User: The target is a bacterial DinB superfamily protein, and my starting design is an 85-residue minibinder. Where does it sit?

Target sequence: MKIKWIVVLAFLFSLNISNSQNNQLPYYEISEYPSEYNEGTVVARMIDGLGFRYYWATEGLRDEDLAFKPSEGGRTTSETIDHIYGLTKTIINSALKKPNMATEEAEMTFAEKRAKTLNLLKQAADIFRKSDDLSEFTMVFVRGENTTEYPFWNQINGPISDALWHVGQVITHRRTSGNPFNSKVSVLQGKVRD

Starting binder: SPVSFDQFKSLLQSIVLAYIKENPDGEEDDEFIEQFQAAGRAAGRLSESQAAEARRGLKNVFKNRDNPEEALDLFADAMASIMFQ

A model of the two together, with the target as the first chain:
């Protein structure tokens, strides 16, 4: 018997869905304050701030926004987002104690890359938040038979800060391409104002 | 009763895997994609741009037909995220 896929798909899209924030992409808001200040909770909060900015910087981007190029020789917004994804991999690889090396990955659409970036940032933040010793999370780069290792300090000035910089570029570029950032977003409060 | 994010994602993954199993040569892939877009649009669950996103995501899944799990996980996660906005 040949399956009528339109019927199956119509059923899928007809389902009543639960309206639970716990099952959505992270960083719509920044979560409650941690109970203590330590190296893990402080770094995790910095990553939470990056995730929140990224969530709102990329929310509602259109194909023409993604194709926007600020100058003839500049990156498109899509290429800047690709770069932020690469920085995110460097962050999560330290958290998982995996090396950074060339890998084959499935192609991703913008929505897929956005979702994966947010999820990986949350995962990394959660791992670091629970840690008593960030020095165990080094940055390891493997290129062929060559290995280069940096201490965790380089996450602060490198990928975390660099990603913040590039998120700022996305915000500026989307304003220029006619789709400005939601003005009610409060990075200080970690939420969208009423 | 309402379905959760993980339930919707898992169901979507199962549907696409079942389609791939029943259609290993991919000759009906464009029709399946069009039906996916049409169903989502008719239900008011996908905007025009989100339907275009779904088409691109399904094309990536079908490019990886012989080992689709990674591309499908990405696709289903993104689609569930749209549904649960």

Advisor: The modelled site has two main parts. Binder helices 1 and 2 lie against the target's greasy N-terminal helix, around W5, L9, L12 and F13. Binder helices 3 and 4 meet a more polar patch, including target D63 and the stretch from A106 to K116. All structures and effects here come from computation, not experiment.

User: Suppose the first trial introduces A39S into the binder. What happens to binding?

Advisor: Predicted binding stays put. Binder A39, in helix 2, rests against target L9 and F13, and serine keeps both contacts. Its hydroxyl appears to fit without adding anything useful. The starting design remains the current lead.

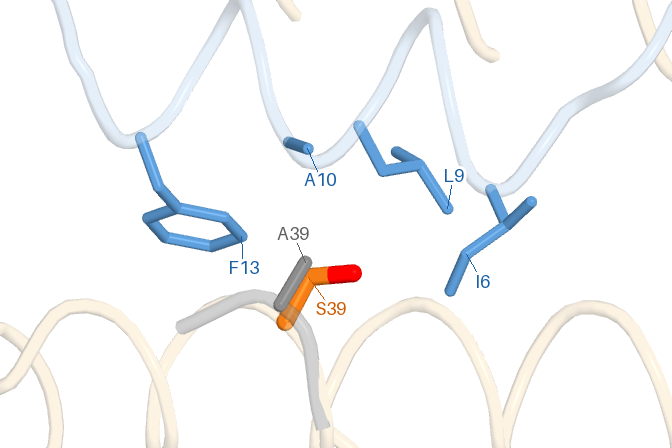
Binder swap A39S, with the old side chain gray, the new one orange, and target I6, L9, A10 and F13 blue. These views use one predicted model apiece and draw its polar contacts as dashes; a bond that most other predictions lack is treated as absent in the text.

User: Is the L74I variant worth synthesizing if my goal is tighter binding?

Advisor: No, it is predicted to bind worse. From helix 4, binder L74 lies against target M108, E112 and K116. Isoleucine no longer reaches K116, and binder A78 loses target A111. Branching next to the backbone may suit this helical position less well, even at equal size. Leucine stays.

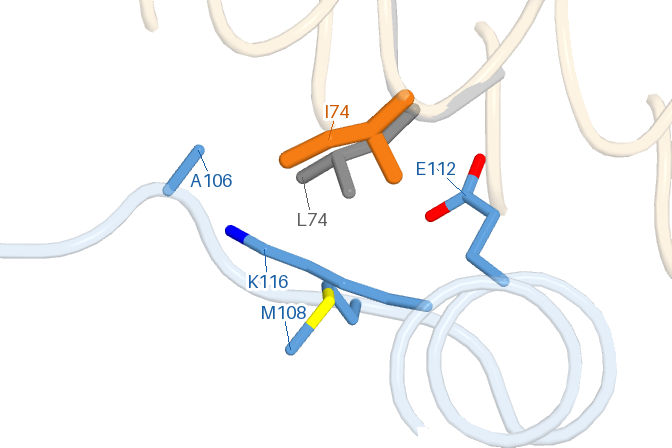
Binder swap L74I beside target A106, M108, E112 and K116.

User: Identify the impact of L74V on the binding strength of this binder.

Advisor: Computed binding strength decreases. Valine also keeps target M108 and E112 while losing K116, and binder E53 ends up near the like charge of target D63. Valine and isoleucine both branch at the beta carbon, which supports the idea that shape matters here as well as greasiness. The swap is dropped.

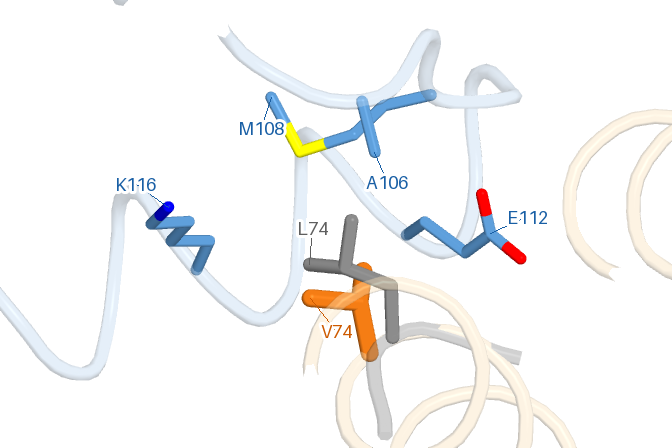
Binder swap L74V beside target A106, M108, E112 and K116.

User: Is E53D something I'd regret ordering, binding-wise?

Advisor: No, it improves predicted binding. Binder E53, in helix 3, hydrogen-bonds to target T109 and the backbone of A111. Aspartate keeps those bonds, though it no longer nestles against A111. The shorter acid may hold the same partners with less flexibility to give up. Binder P2 loses target I17 and binder L74 loses target K116, so a design can improve without that K116 contact. E53D joins the current lead.

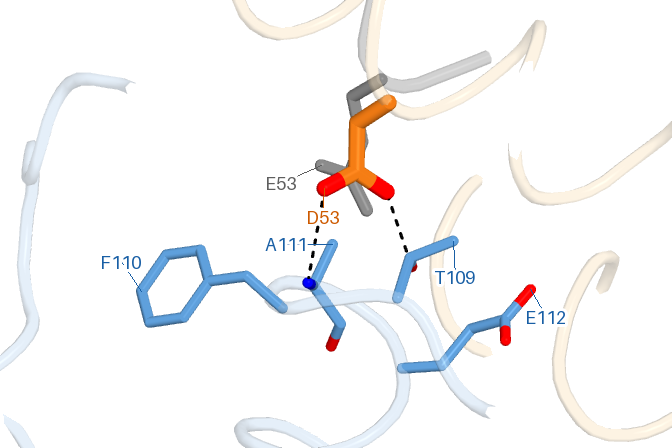
Binder swap E53D beside target T109, F110, A111 and E112.

User: Could you give me your best estimate of whether I82V strengthens, weakens or preserves binding?

Advisor: Weakens, by this prediction. Binder I82, in helix 4, only grazes target A111, and valine has no lasting contact with the target. So faint a contact hardly explains the result, although the missing methyl group might help support the binder's own fold. Isoleucine stays.

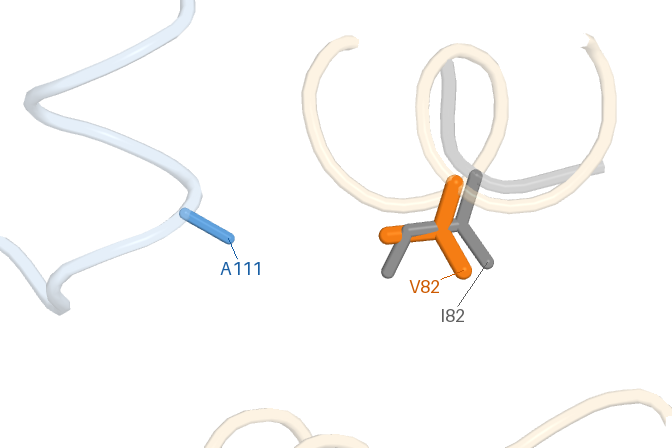
Binder swap I82V beside target A111.

User: Pick the right word for the E70D variant's binding: stronger or weaker?

Advisor: Weaker, as modelled. Binder E70, in helix 4, brushes target A106, while aspartate finds no consistent partner. That small change leaves the cause unclear, but shortening an acid evidently does not help everywhere. The current lead keeps E70.

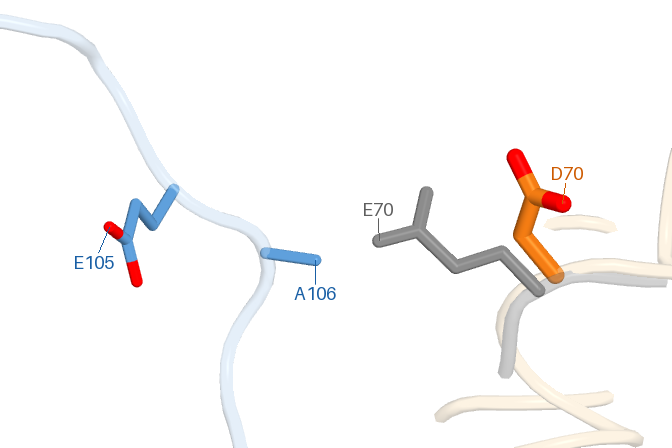
Binder swap E70D beside target E105 and A106.

User: Suppose I introduce A39N. What happens to binding?

Advisor: Predicted binding increases. Asparagine keeps alanine's contacts with target L9 and F13 and also reaches A10, which serine does not. It may fill space that the smaller residues leave open.

The surroundings shift too. Binder E22 gains a salt bridge to target K4, and binder E31 and F32 meet target M1. Meanwhile, binder L12 parts from target L12, and binder Q35 and R45 lose hydrogen bonds to the target backbone at I6 and F13, respectively. The benefit could come from this wider rearrangement. A39N is carried forward with E53D.

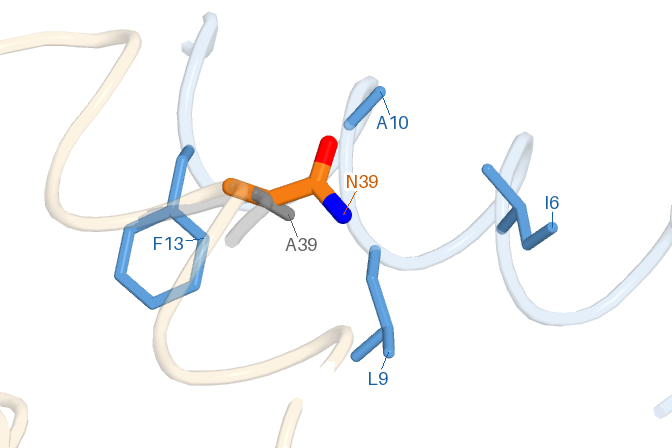
Binder swap A39N beside target I6, L9, A10 and F13.

User: Is the F8I variant worth synthesizing for tighter binding?

Advisor: Probably not; predicted binding looks unchanged. Binder F8, in helix 1, leans on target L12, whereas isoleucine meets target L15 and I17. Among other shifts, a salt bridge from binder E28 to target K2 replaces the one from binder E22 to target K4. These trades of like for like plausibly cancel out, and F8 stays.

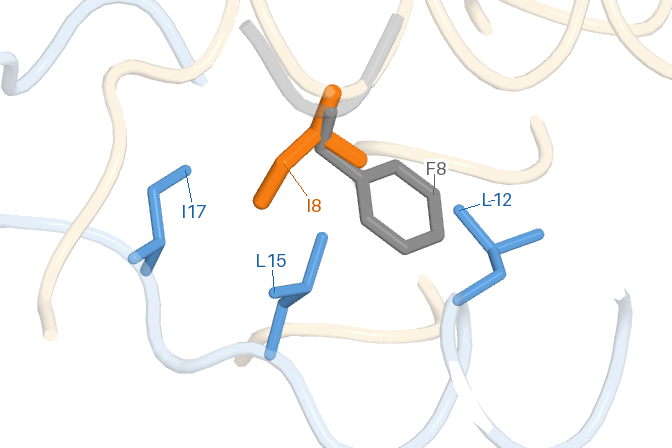
Binder swap F8I beside target L12, L15 and I17.

User: What is the impact of F75L on binding strength?

Advisor: Computed binding strength is essentially unaffected. Binder F75, in helix 4, just skims target E112. Leucine makes a backbone hydrogen bond to that residue, and the distant contacts near the target's N-terminus reshuffle much as with F8I. The aromatic ring seems dispensable when another hydrophobic side chain replaces it. The current lead is unchanged.

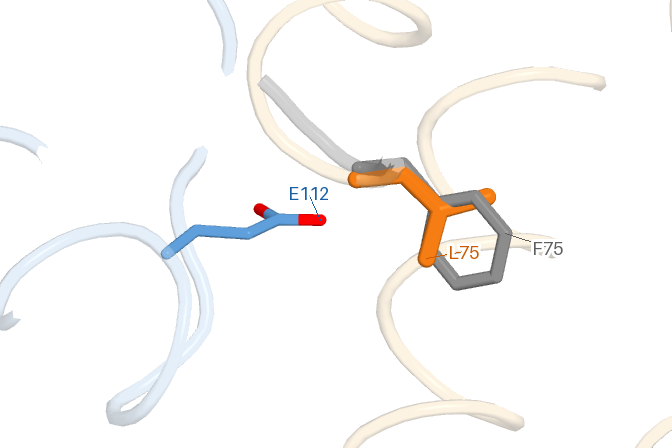
Binder swap F75L beside target E112.

User: Would I regret ordering R56S?

Advisor: Probably; predicted binding gets far worse. Binder R56, in helix 3, forms a salt bridge with target D63. Serine has neither the charge nor the reach, and only grazes target T109. Binder D53 also loses its hydrogen bonds to target T109 and the backbone of F110 and A111, suggesting that the arginine holds this whole polar patch in register. R56 stays.

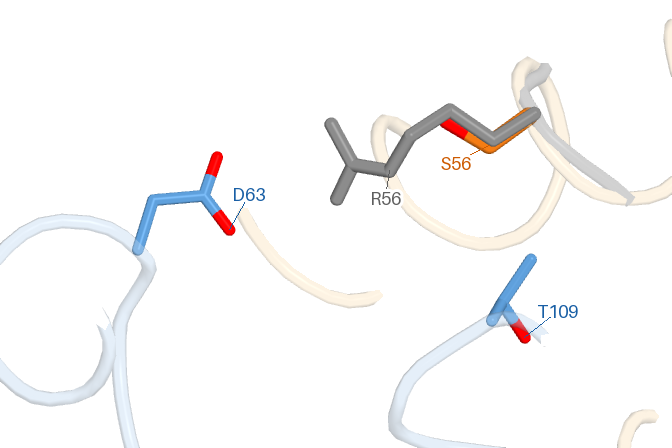
Binder swap R56S beside target D63 and T109.

User: What is your best estimate for F75K: does it strengthen, weaken or preserve binding?

Advisor: Weakens it greatly, by this prediction. Binder F75 has only a glancing contact with target E112, yet the lysine variant cannot be placed reliably on the target, so its contacts are unknown. Since leucine is tolerated, a reasonable inference is that a charge here disturbs hydrophobic packing within the binder. The swap is dropped.

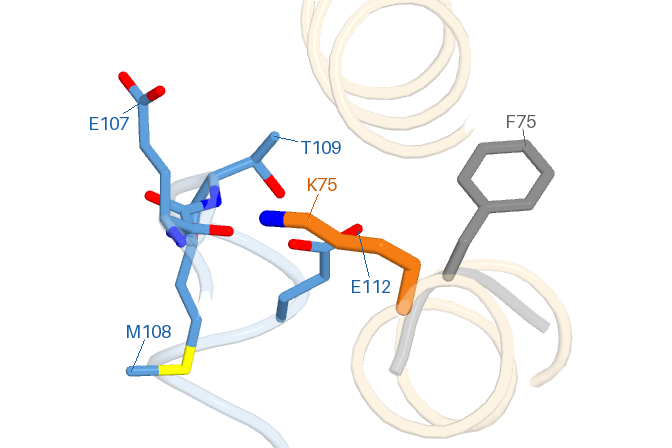
Binder swap F75K, laid onto the earlier design's pose, beside target E107, M108, T109 and E112.

User: Which word fits the E70L variant's binding: stronger or weaker?

Advisor: Weaker, according to the prediction. In the current lead, binder E70 rests against target A106, and leucine fails to hold that contact. Neither a shorter acid nor a hydrophobic side chain substitutes, so glutamate's length and charge may both matter. E70 stays.

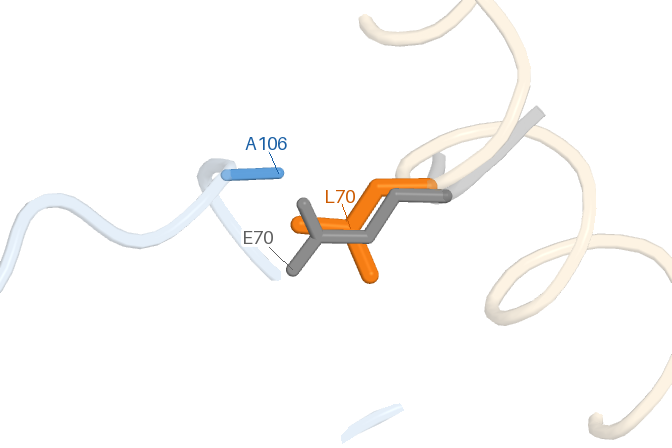
Binder swap E70L beside target A106.

User: If I introduce E28Y, what happens to binding?

Advisor: Modelled binding stays put. Binder E28, in helix 2, touches target M1, while tyrosine settles on no target residue. This contact with the very end of the target chain seems to contribute little. The swap is not carried forward.

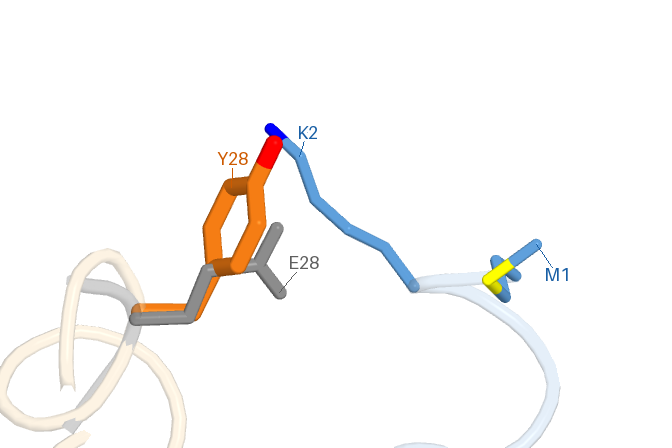
Binder swap E28Y beside target M1 and K2.

User: Is F5S worth synthesizing if I want tighter binding?

Advisor: Yes, likely worth it, as predicted binding improves. Binder F5, in helix 1, lies against N23 in a target loop. Serine keeps that contact and adds a hydrogen bond to the N23 backbone. A small polar side chain may suit this polar loop better than a bulky ring. F5S joins A39N and E53D in the current lead.

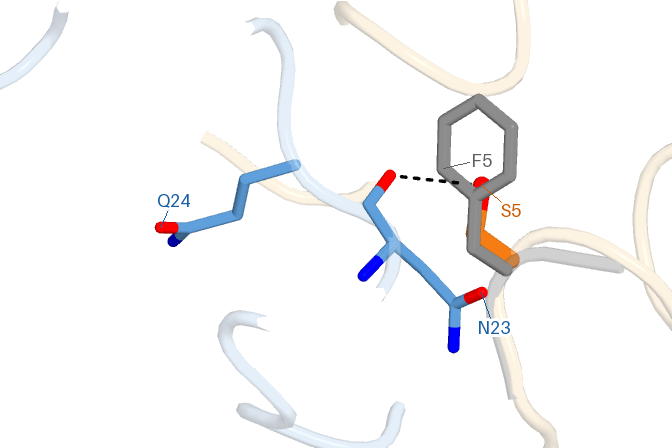
Binder swap F5S beside target N23 and Q24.

User: Identify the impact of Q35E on binding strength.

Advisor: Predicted binding strength is about the same. Binder Q35, in helix 2, sits against target M1 and I6, and the similarly shaped glutamate does too. Binder S5 loses its hydrogen bond to target N23 at no evident cost, so that bond alone may not explain the benefit of F5S. Q35 stays.

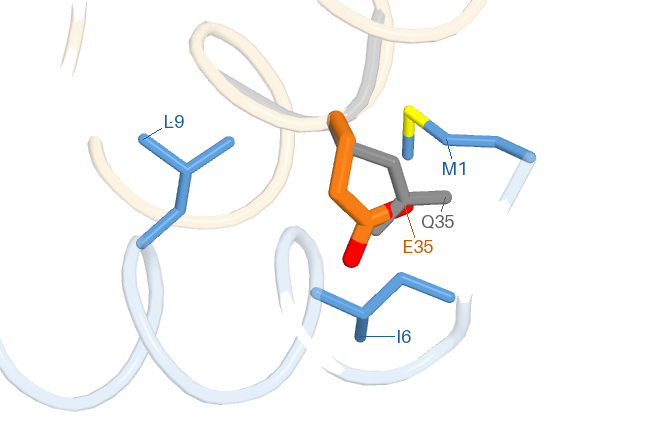
Binder swap Q35E beside target M1, I6 and L9.

User: Is Q35S an order I'd regret?

Advisor: Not really; computed binding is unchanged. Where glutamine rests on target M1 and I6, serine only brushes them and L9, and the bond from binder S5 to target N23 again disappears. Position 35 appears tolerant of changes in both charge and size. The current lead stands.

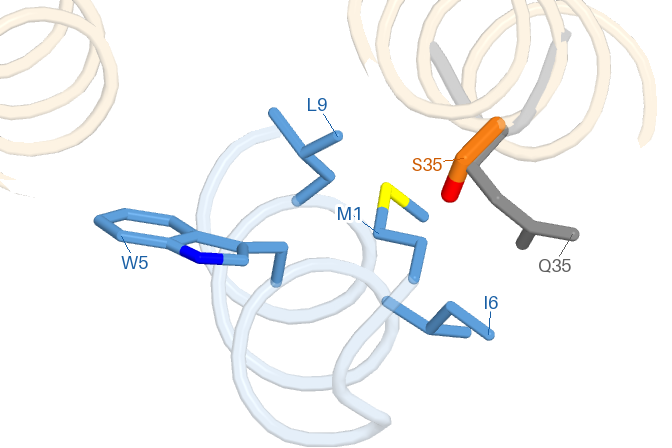
Binder swap Q35S beside target M1, W5, I6 and L9.

User: Would you estimate that L11V strengthens, weakens or preserves binding?

Advisor: Preserves it, by this prediction. Binder L11, in helix 1, presses against target L12, which the shorter valine scarcely reaches. Binder S5 also lets go of target N23, and binder A43 of target F13. The contacts do not explain why these losses cost so little. L11 is retained.

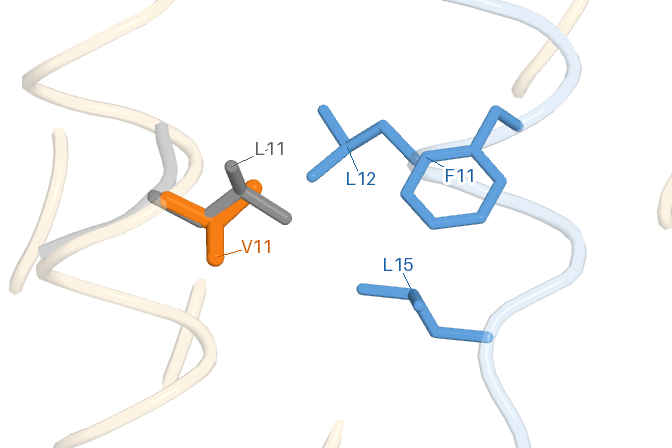
Binder swap L11V beside target F11, L12 and L15.

User: Which design comes out best overall?

Advisor: The one carrying F5S, A39N and E53D. It is predicted to bind far better than the starting design, and its interface is modelled with confidence.

Final binder: SPVSSDQFKSLLQSIVLAYIKENPDGEEDDEFIEQFQANGRAAGRLSESQAADARRGLKNVFKNRDNPEEALDLFADAMASIMFQ

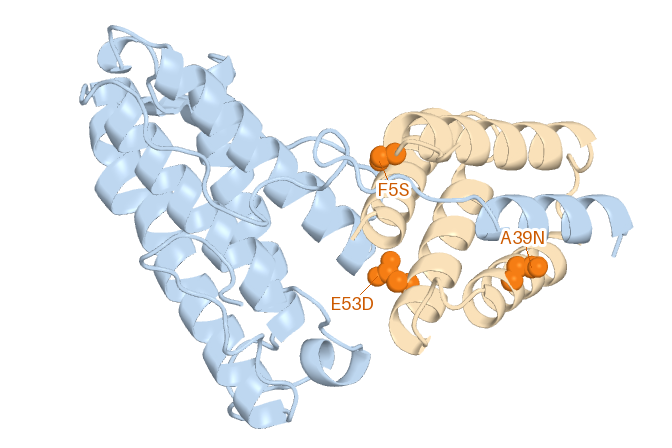
The whole final complex, with the target pale blue, the binder pale orange, and binder S5, N39 and D53 as orange spheres.

User: What does this target want from a binder?

Advisor: The predictions favor a hydrophobic face around the target's N-terminal helix. Binder I15, Y19, F32 and F36 help cover target W5, V8, L9, L12 and F13, while binder V3 pairs backbone to backbone with the following loop, though no trial tests these positions. Within that face, asparagine does better at binder position 39 than alanine or serine. Near target N23, a small polar serine at position 5 does better than phenylalanine. Binder positions 8, 11, 28 and 35 tolerate the swaps tried but gain nothing from them.

At the polar patch, the predictions favor a long, positive arginine at binder position 56 to reach target D63, and a short aspartate at 53 to hydrogen-bond with target T109 and the neighbouring backbone. Binder helix 4 does best with glutamate at 70, leucine at 74, isoleucine at 82, and a hydrophobic phenylalanine or leucine at 75.

They argue most strongly against cutting binder R56 down to serine or putting lysine at 75. They also disfavor beta-branched residues at 74, aspartate or leucine at 70, and valine at 82, so even a side chain that hardly meets the target should not be assumed free to change.